User: The target is the C-terminal domain-containing protein of the tRNA nuclease CdiA type from Shouchella clausii, possibly just one domain of it. The binder is a 76-residue minibinder.

Target: MATTFILVKPAKVGEVVYDLLKARKVKTGGKGKGNLIGKLDGLTSAERKVVDDLLANGKKVEIIPTSTQSGVKTLDFLVNGVKTELKTLKNPNINTGVTRIQKGLKQGAETVIIDGRQAGLTTEQARQIINRATGTYSDNKIPGKIEIWTNAGLITYP

Starting binder: MSREEEAAAFDALRAAYFALMDLDDEDEPLPPDVRAEYDRAMDEFDRFVERGRRTGSFEGAEEAIERMRRLARRLA

Co-folded model of the target and the binder:
Amino acid sequence: MATTFILVKPAKVGEVVYDLLKARKVKTGGKGKGNLIGKLDGLTSAERKVVDDLLANGKKVEIIPTSTQSGVKTLDFLVNGVKTELKTLKNPNINTGVTRIQKGLKQGAETVIIDGRQAGLTTEQARQIINRATGTYSDNKIPGKIEIWTNAGLITYP
Amino acid sequence: MSREEEAAAFDALRAAYFALMDLDDEDEPLPPDVRAEYDRAMDEFDRFVERGRRTGSFEGAEEAIERMRRLARRLA
């Protein structure tokens, strides 16, 4: 029983298109303080892109500055109240995708978002990442939610 | 191999795999030759898991664990 049954919202063939690019049609409700709680200070450009697209897609994003131990900068993100790690792929390497999932979960996230768009990640590669990640658990289940963003669609687990 | 031995082999292989993964710095790319070796180790883990689930066998896991440990020492 592989995770290959994780569904991507269908691409258009006369059907509803789920496309993260539509999230760029953001209602600019005034001066950019719609669904954001917290400051964008300290975000990498990759993290900023993910946050901007989450906001454009109507999500509530809370950024919690947790500059704690030994000068290591940490930012916690809540997306619709759920602790979420924001990860980015720079190349379409399956094993790197798996590493991103595992490190995000180890950091305490309930959801790990992997932005694979800059890497040119395909939906099939996204499914491969999730399938391989399930194999790292003896019960064949990832203990969390995974969202992989591709230019062709969104892949989710479960 | 008994179910207990299979579980122990999986756990040992997984421990080596995660120890190697912990050394991968998300913000700095691995050099190409190291990346290639890292990817082979990760691909090997996936093959062991897939075969283990299909057949119940983790034959060769000790060699795979040692290869992962050698690579981890190079990355340290």
């Amino acid at each position: 029983m592989a995770t290959t049954f994780i569904l991507v919202k269908p691409a258009k063939v006369g059907e509803v298109v789920y496309d993260l690019l539509k999230a760029r049609k953001v209602k600019t409700g005034g001066k950019g303080k719609g669904n954001l709680i917290g400051k964008l200070d300290g975000l990498t450009s990759a993290e900023r892109k993910v946050v901007d697209d989450l906001l454009a897609n109507g999500k509530k994003v809370e950024i919690i500055p947790t500059s704690t131990q030994s000068g290591v900068k940490t930012l916690d993100f809540l997306v619709n109240g759920v602790k979420t790690e924001l990860k980015t792929l720079k190349n379409p390497n399956i094993n790197t995708g798996v590493t991103r999932i595992q490190k995000g979960l180890k950091q305490g996230a309930e959801t790990v978002i992997i932005d694979g768009r800059q890497a040119g990640l395909t939906t099939e590669q996204a499914r491969q990442i999730i399938n391989r990640a399930t194999g790292t658990y003896s019960d064949n289940k990832i203990p969390g939610k995974i969202e992989i963003w591709t230019n062709a669609g969104l892949i989710t687990y479960p | 191999m008994s179910r207990e031995e299979e579980a122990a082999a999986f756990d040992a292989l997984r421990a080596a795999y995660f120890a190697l993964m912990d050394l991968d710095d998300e913000d700095e790319p691995l050099p190409p030759d190291v990346r290639a070796e890292y990817d082979r180790a990760m691909d090997e883990f996936d093959r062991f898991v897939e075969r283990g689930r299909r057949t119940g066998s983790f034959e060769g896991a000790e060699e795979a664990i040692e290869r992962m440990r050698r690579l981890a020492r190079r990355l340290a």

Where do they meet?

Model: Mainly on the target's helical stretches N95 to K106 and R132 to T136, with neighboring loops and K87 on a strand. The binder presents helix 1, helix 2 and the loop between them. All structures and outcomes here are computed, not measured.

User: Each variant builds on the template, the best design so far. What does D24Q do in the binder's loop?

Model: It is predicted to bind worse. The backbone hydrogen bond to target K103 survives, so the contacts don't explain the drop. Losing a negative charge near that lysine may matter.

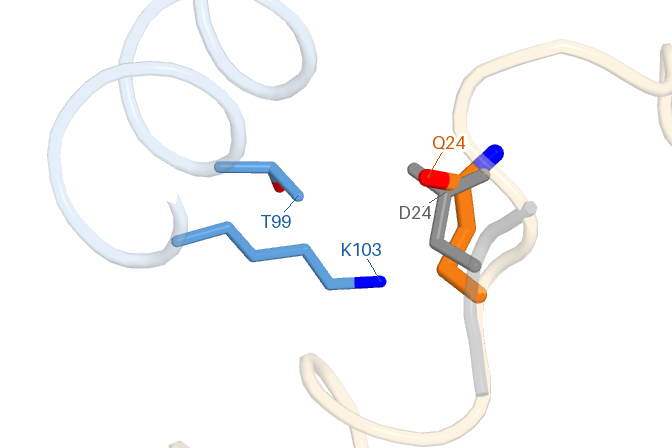
D24Q beside target T99 and K103, with the old side chain gray, the new one orange and target residues blue. In every panel, a dashed line is a polar contact in that particular model; a bond that most other predictions lack is treated as absent in the text.

User: And E26V, in the same loop?

Model: This substitution is predicted to diminish binding sharply. Glutamate lies against target K87, R100 and K103, forming a salt bridge with K87. Valine, short and uncharged, only grazes target T96, and the binder shifts. That basic patch probably needs an acidic partner.

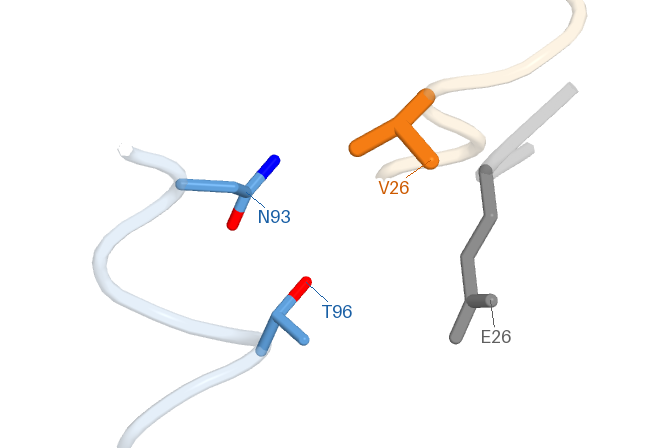
E26V near target N93 and T96, with the old binder overlaid on the new pose.

User: What about E26L together with M42K in helix 2?

Model: The pair is predicted to bind much worse. The template has E26's salt bridge and M42 resting on target N95, but the variant cannot be placed reliably. Losing the acid again is a plausible cause, though the two effects can't be separated.

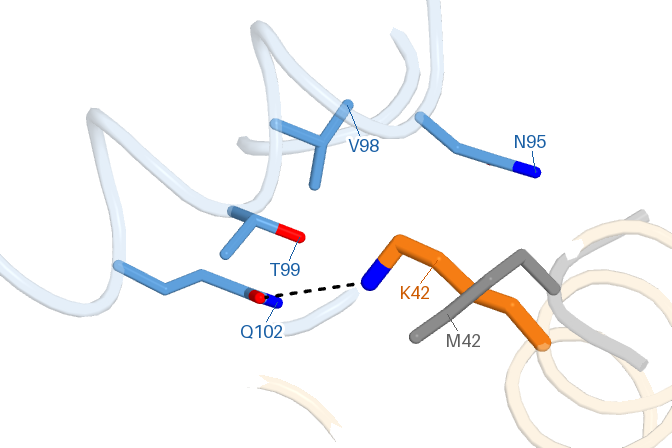
M42K with target N95, V98, T99 and Q102.

User: How does D24W fare?

Model: It is predicted to bind far worse. The backbone bond to target K103 disappears, and tryptophan merely brushes target T96. Binder E26 also loses its packing on K103. Along with D24Q, this suggests a small acidic residue suits the position.

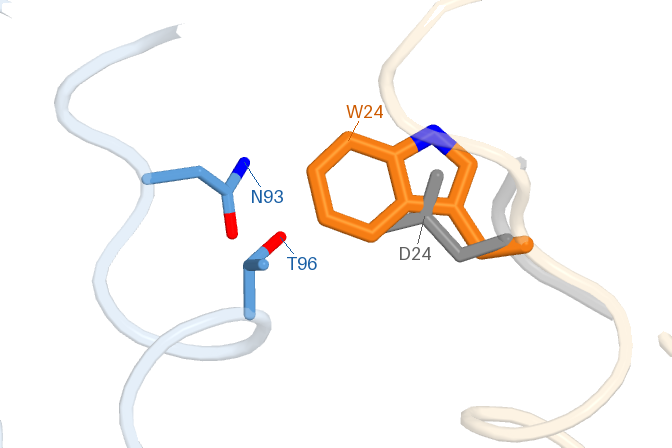
D24W near target N93 and T96, with the old binder overlaid on the new pose.

User: What happens with Y38N in helix 2?

Model: Predicted binding is greatly diminished. Tyrosine hydrogen-bonds to target T99, whereas asparagine makes no lasting contact, and binder E26 slips off target K103. The shorter side chain presumably can't span the gap.

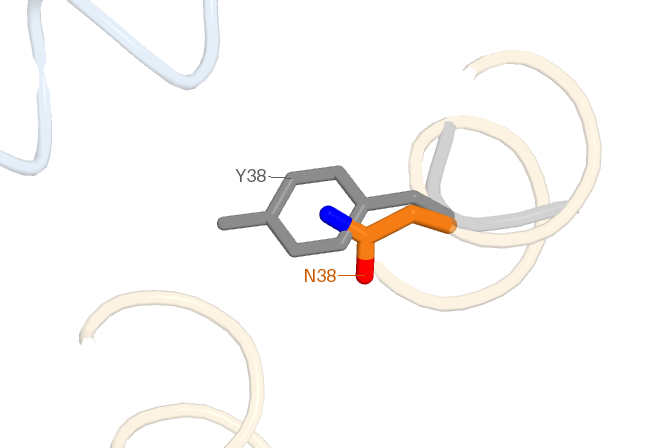
Y38N, with the old binder overlaid on the new pose and no target residue near enough to draw.

User: And Y17V in helix 1?

Model: That variant is predicted to bind worse. The ring rests on target T136, which valine doesn't steadily reach. Binder M21 also loses target T99, and binder D43 its bond to N95, so the ring may help seat both helices.

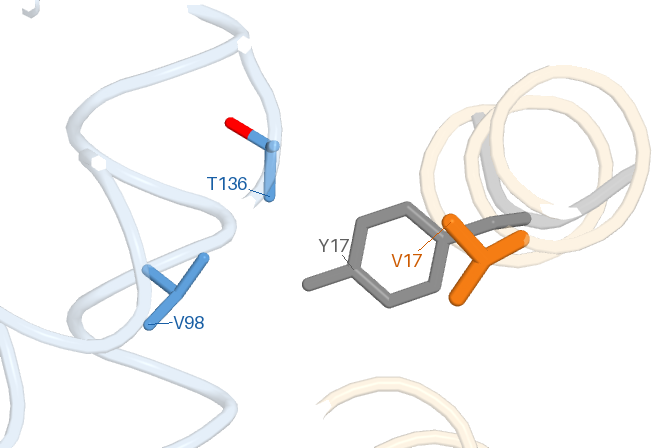
Y17V with target V98 and T136.

User: What does D46H do in helix 2?

Model: It is predicted to boost binding, and becomes the template. Aspartate packs against target R132 and forms a salt bridge with it; histidine keeps only the packing. Binder Y38's bond to target T99 goes too. A ring may sit well against arginine's flat end, but the contacts don't explain the gain.

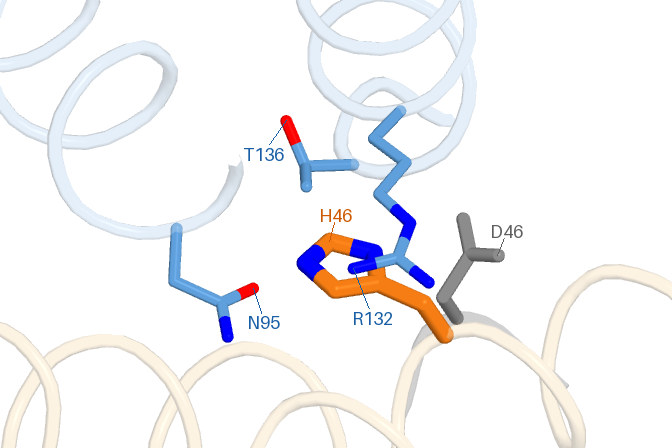
D46H with target N95, R132 and T136, the old binder overlaid on the new pose.

User: How about D39L, also in helix 2?

Model: The variant is predicted to bind much worse. Aspartate hydrogen-bonds to target N93 and N95, while leucine only leans on N93. New contacts elsewhere don't compensate, suggesting these asparagines need a polar partner.

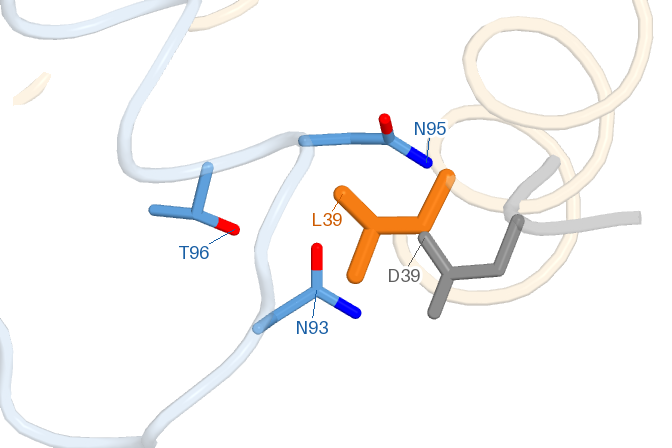
D39L with target N93, N95 and T96.

User: What comes of A7V in helix 1 with E50K in helix 2?

Model: Together they are predicted to bind better, and both enter the template. Alanine has no steady contact, but valine packs on target F5. Position 50 stays clear of the target with either residue, and binder R53 trades a hydrogen bond to target N140 for packing. The added hydrophobic contact could explain the gain, but neither substitution appears alone.

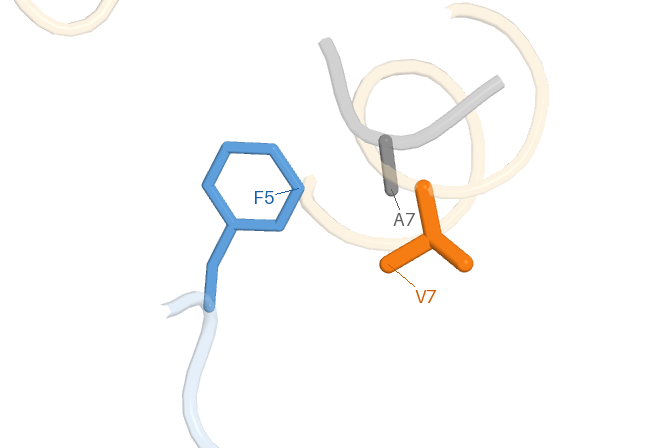
A7V beside target F5.

User: And E6Q in helix 1?

Model: Predicted binding is about the same, so E6 stays. Both side chains pack on target F5, which suggests the charge matters little here.

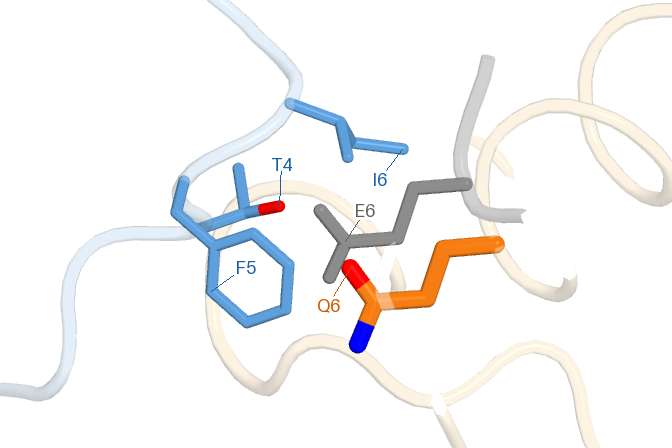
E6Q with target T4, F5 and I6.

User: What about R53I in helix 2?

Model: It is predicted to diminish binding. Arginine packs on target L7, G135 and N140 and hydrogen-bonds to the backbone of G135 and Y137. Isoleucine, whose side chain can't donate such bonds, rests on target V8 instead.

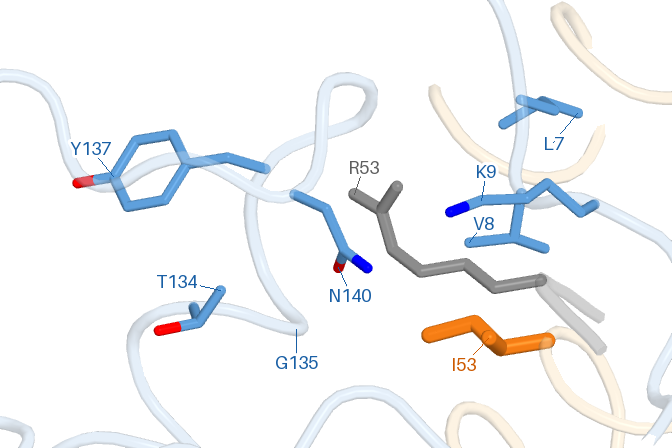
R53I with target L7, V8, G135, Y137 and N140.

User: And R53V?

Model: This one is predicted to bind far worse. Valine gives up the same contacts and scarcely reaches target K9. Both variants suggest the pocket favors a long hydrogen-bond donor.

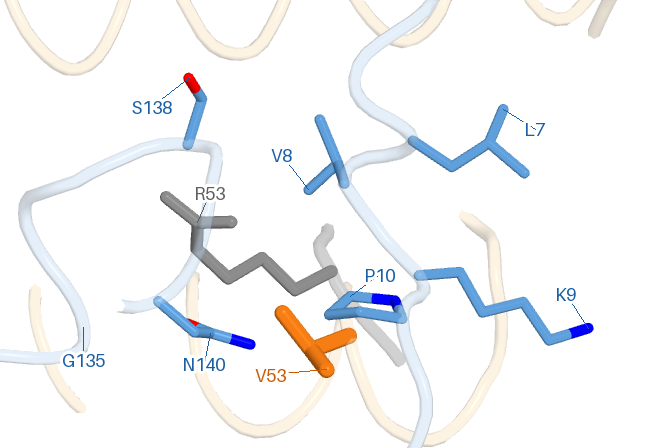
R53V with target L7, V8, K9, G135 and N140.

User: What does M21R do in helix 1?

Model: It is predicted to bind better, and is carried into the template. Methionine packs on target T99 and Q102. Arginine keeps the T99 contact and hydrogen-bonds to Q102, as binder Y17 now does too. These bonds apparently outweigh the nearby positive charge of target K106 and binder F10's lost packing on T136 to S138.

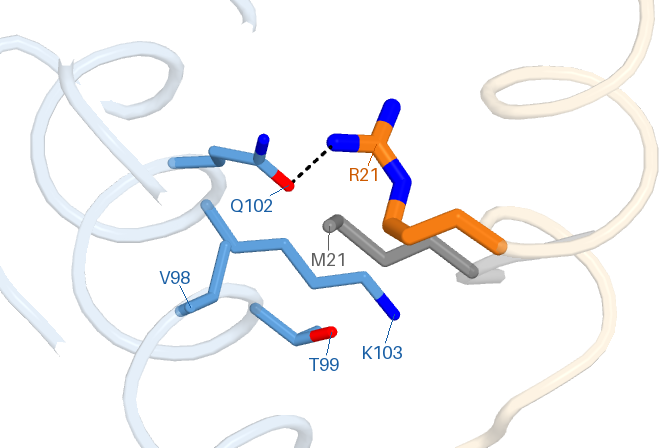
M21R with target V98, T99, Q102 and K103.

User: How does R14Q in helix 1 compare?

Model: Binding is predicted to be essentially unchanged, and R14 remains. Glutamine preserves the hydrogen bond to the backbone of target T136 and bonds to S138, where arginine packs. Donating a hydrogen bond seems to count more than charge.

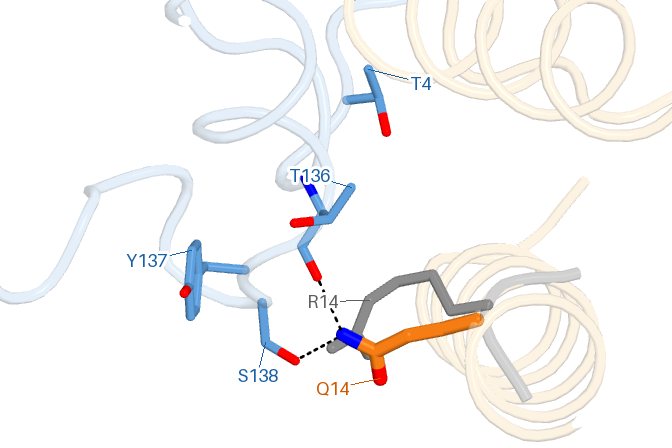
R14Q with target T4, T136, Y137 and S138.

User: What about F10L in helix 1 with F45L in helix 2?

Model: The combination is predicted to diminish binding severely. F10 packs on target T4 and F45 on T136, but neither leucine holds a contact. The binder moves, and its Y17 leaves target Q102. Aromatic bulk probably supports the fit, though either substitution could be responsible.

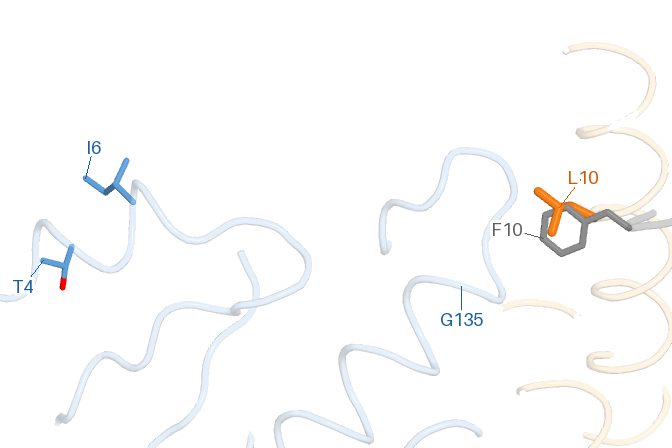
F10L with target T4, I6 and G135.

User: And D43N in helix 2?

Model: It is predicted to bind about as well, so D43 stays. Asparagine keeps the hydrogen bond to target N95 and replaces the salt bridge to R132 with a hydrogen bond, apparently an adequate exchange.

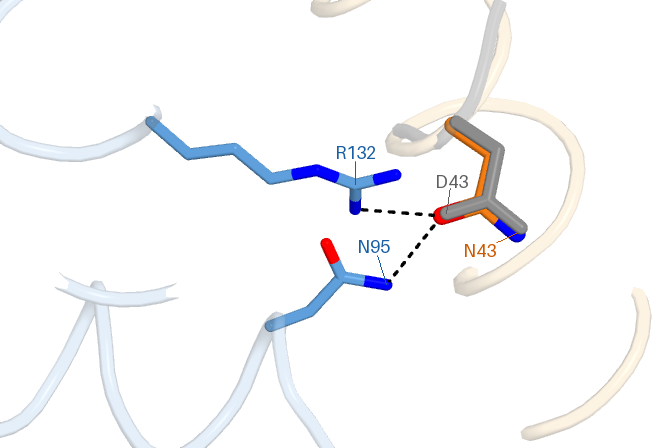
D43N with target N95 and R132.

User: Which design is best overall?

Model: The template carrying A7V, M21R, D46H and E50K. It is predicted to bind far better than the start, with a confidently modelled interface.

Final binder: MSREEEVAAFDALRAAYFALRDLDDEDEPLPPDVRAEYDRAMDEFHRFVKRGRRTGSFEGAEEAIERMRRLARRLA

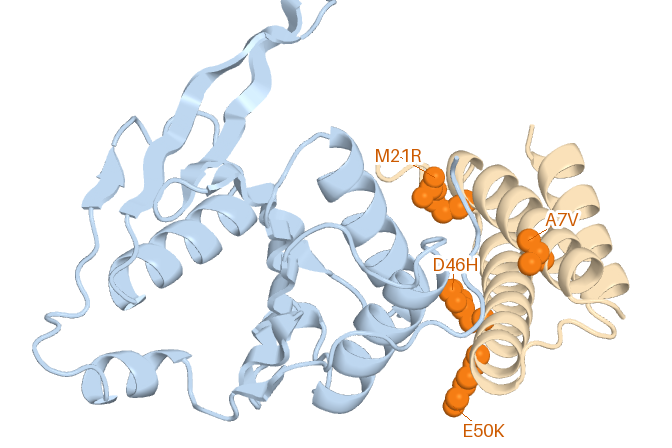
The final complex, with the target pale blue, the binder pale orange and side chains that differ from the start as orange spheres.

User: What does this target want from a binder?

Model: The predictions favor acidic residues at binder positions 24 and 26, by the target's K87, R100 and K103. They favor hydrogen bonding from D39 to target N93 and N95, from R21 to Q102, and from R53 to the backbone around G135 and Y137. Histidine beats aspartate at 46, against target R132.

Tyrosines are favored at binder 17 and 38, although Y38 has no steady contact in the final model. Phenylalanines at 10 and 45, and V7 with K50, are supported only as pairs. Binder positions 6, 14 and 43 tolerate neutral amides. The predictions argue against shrinking the aromatics or putting hydrophobic side chains at 24, 26, 39 or 53.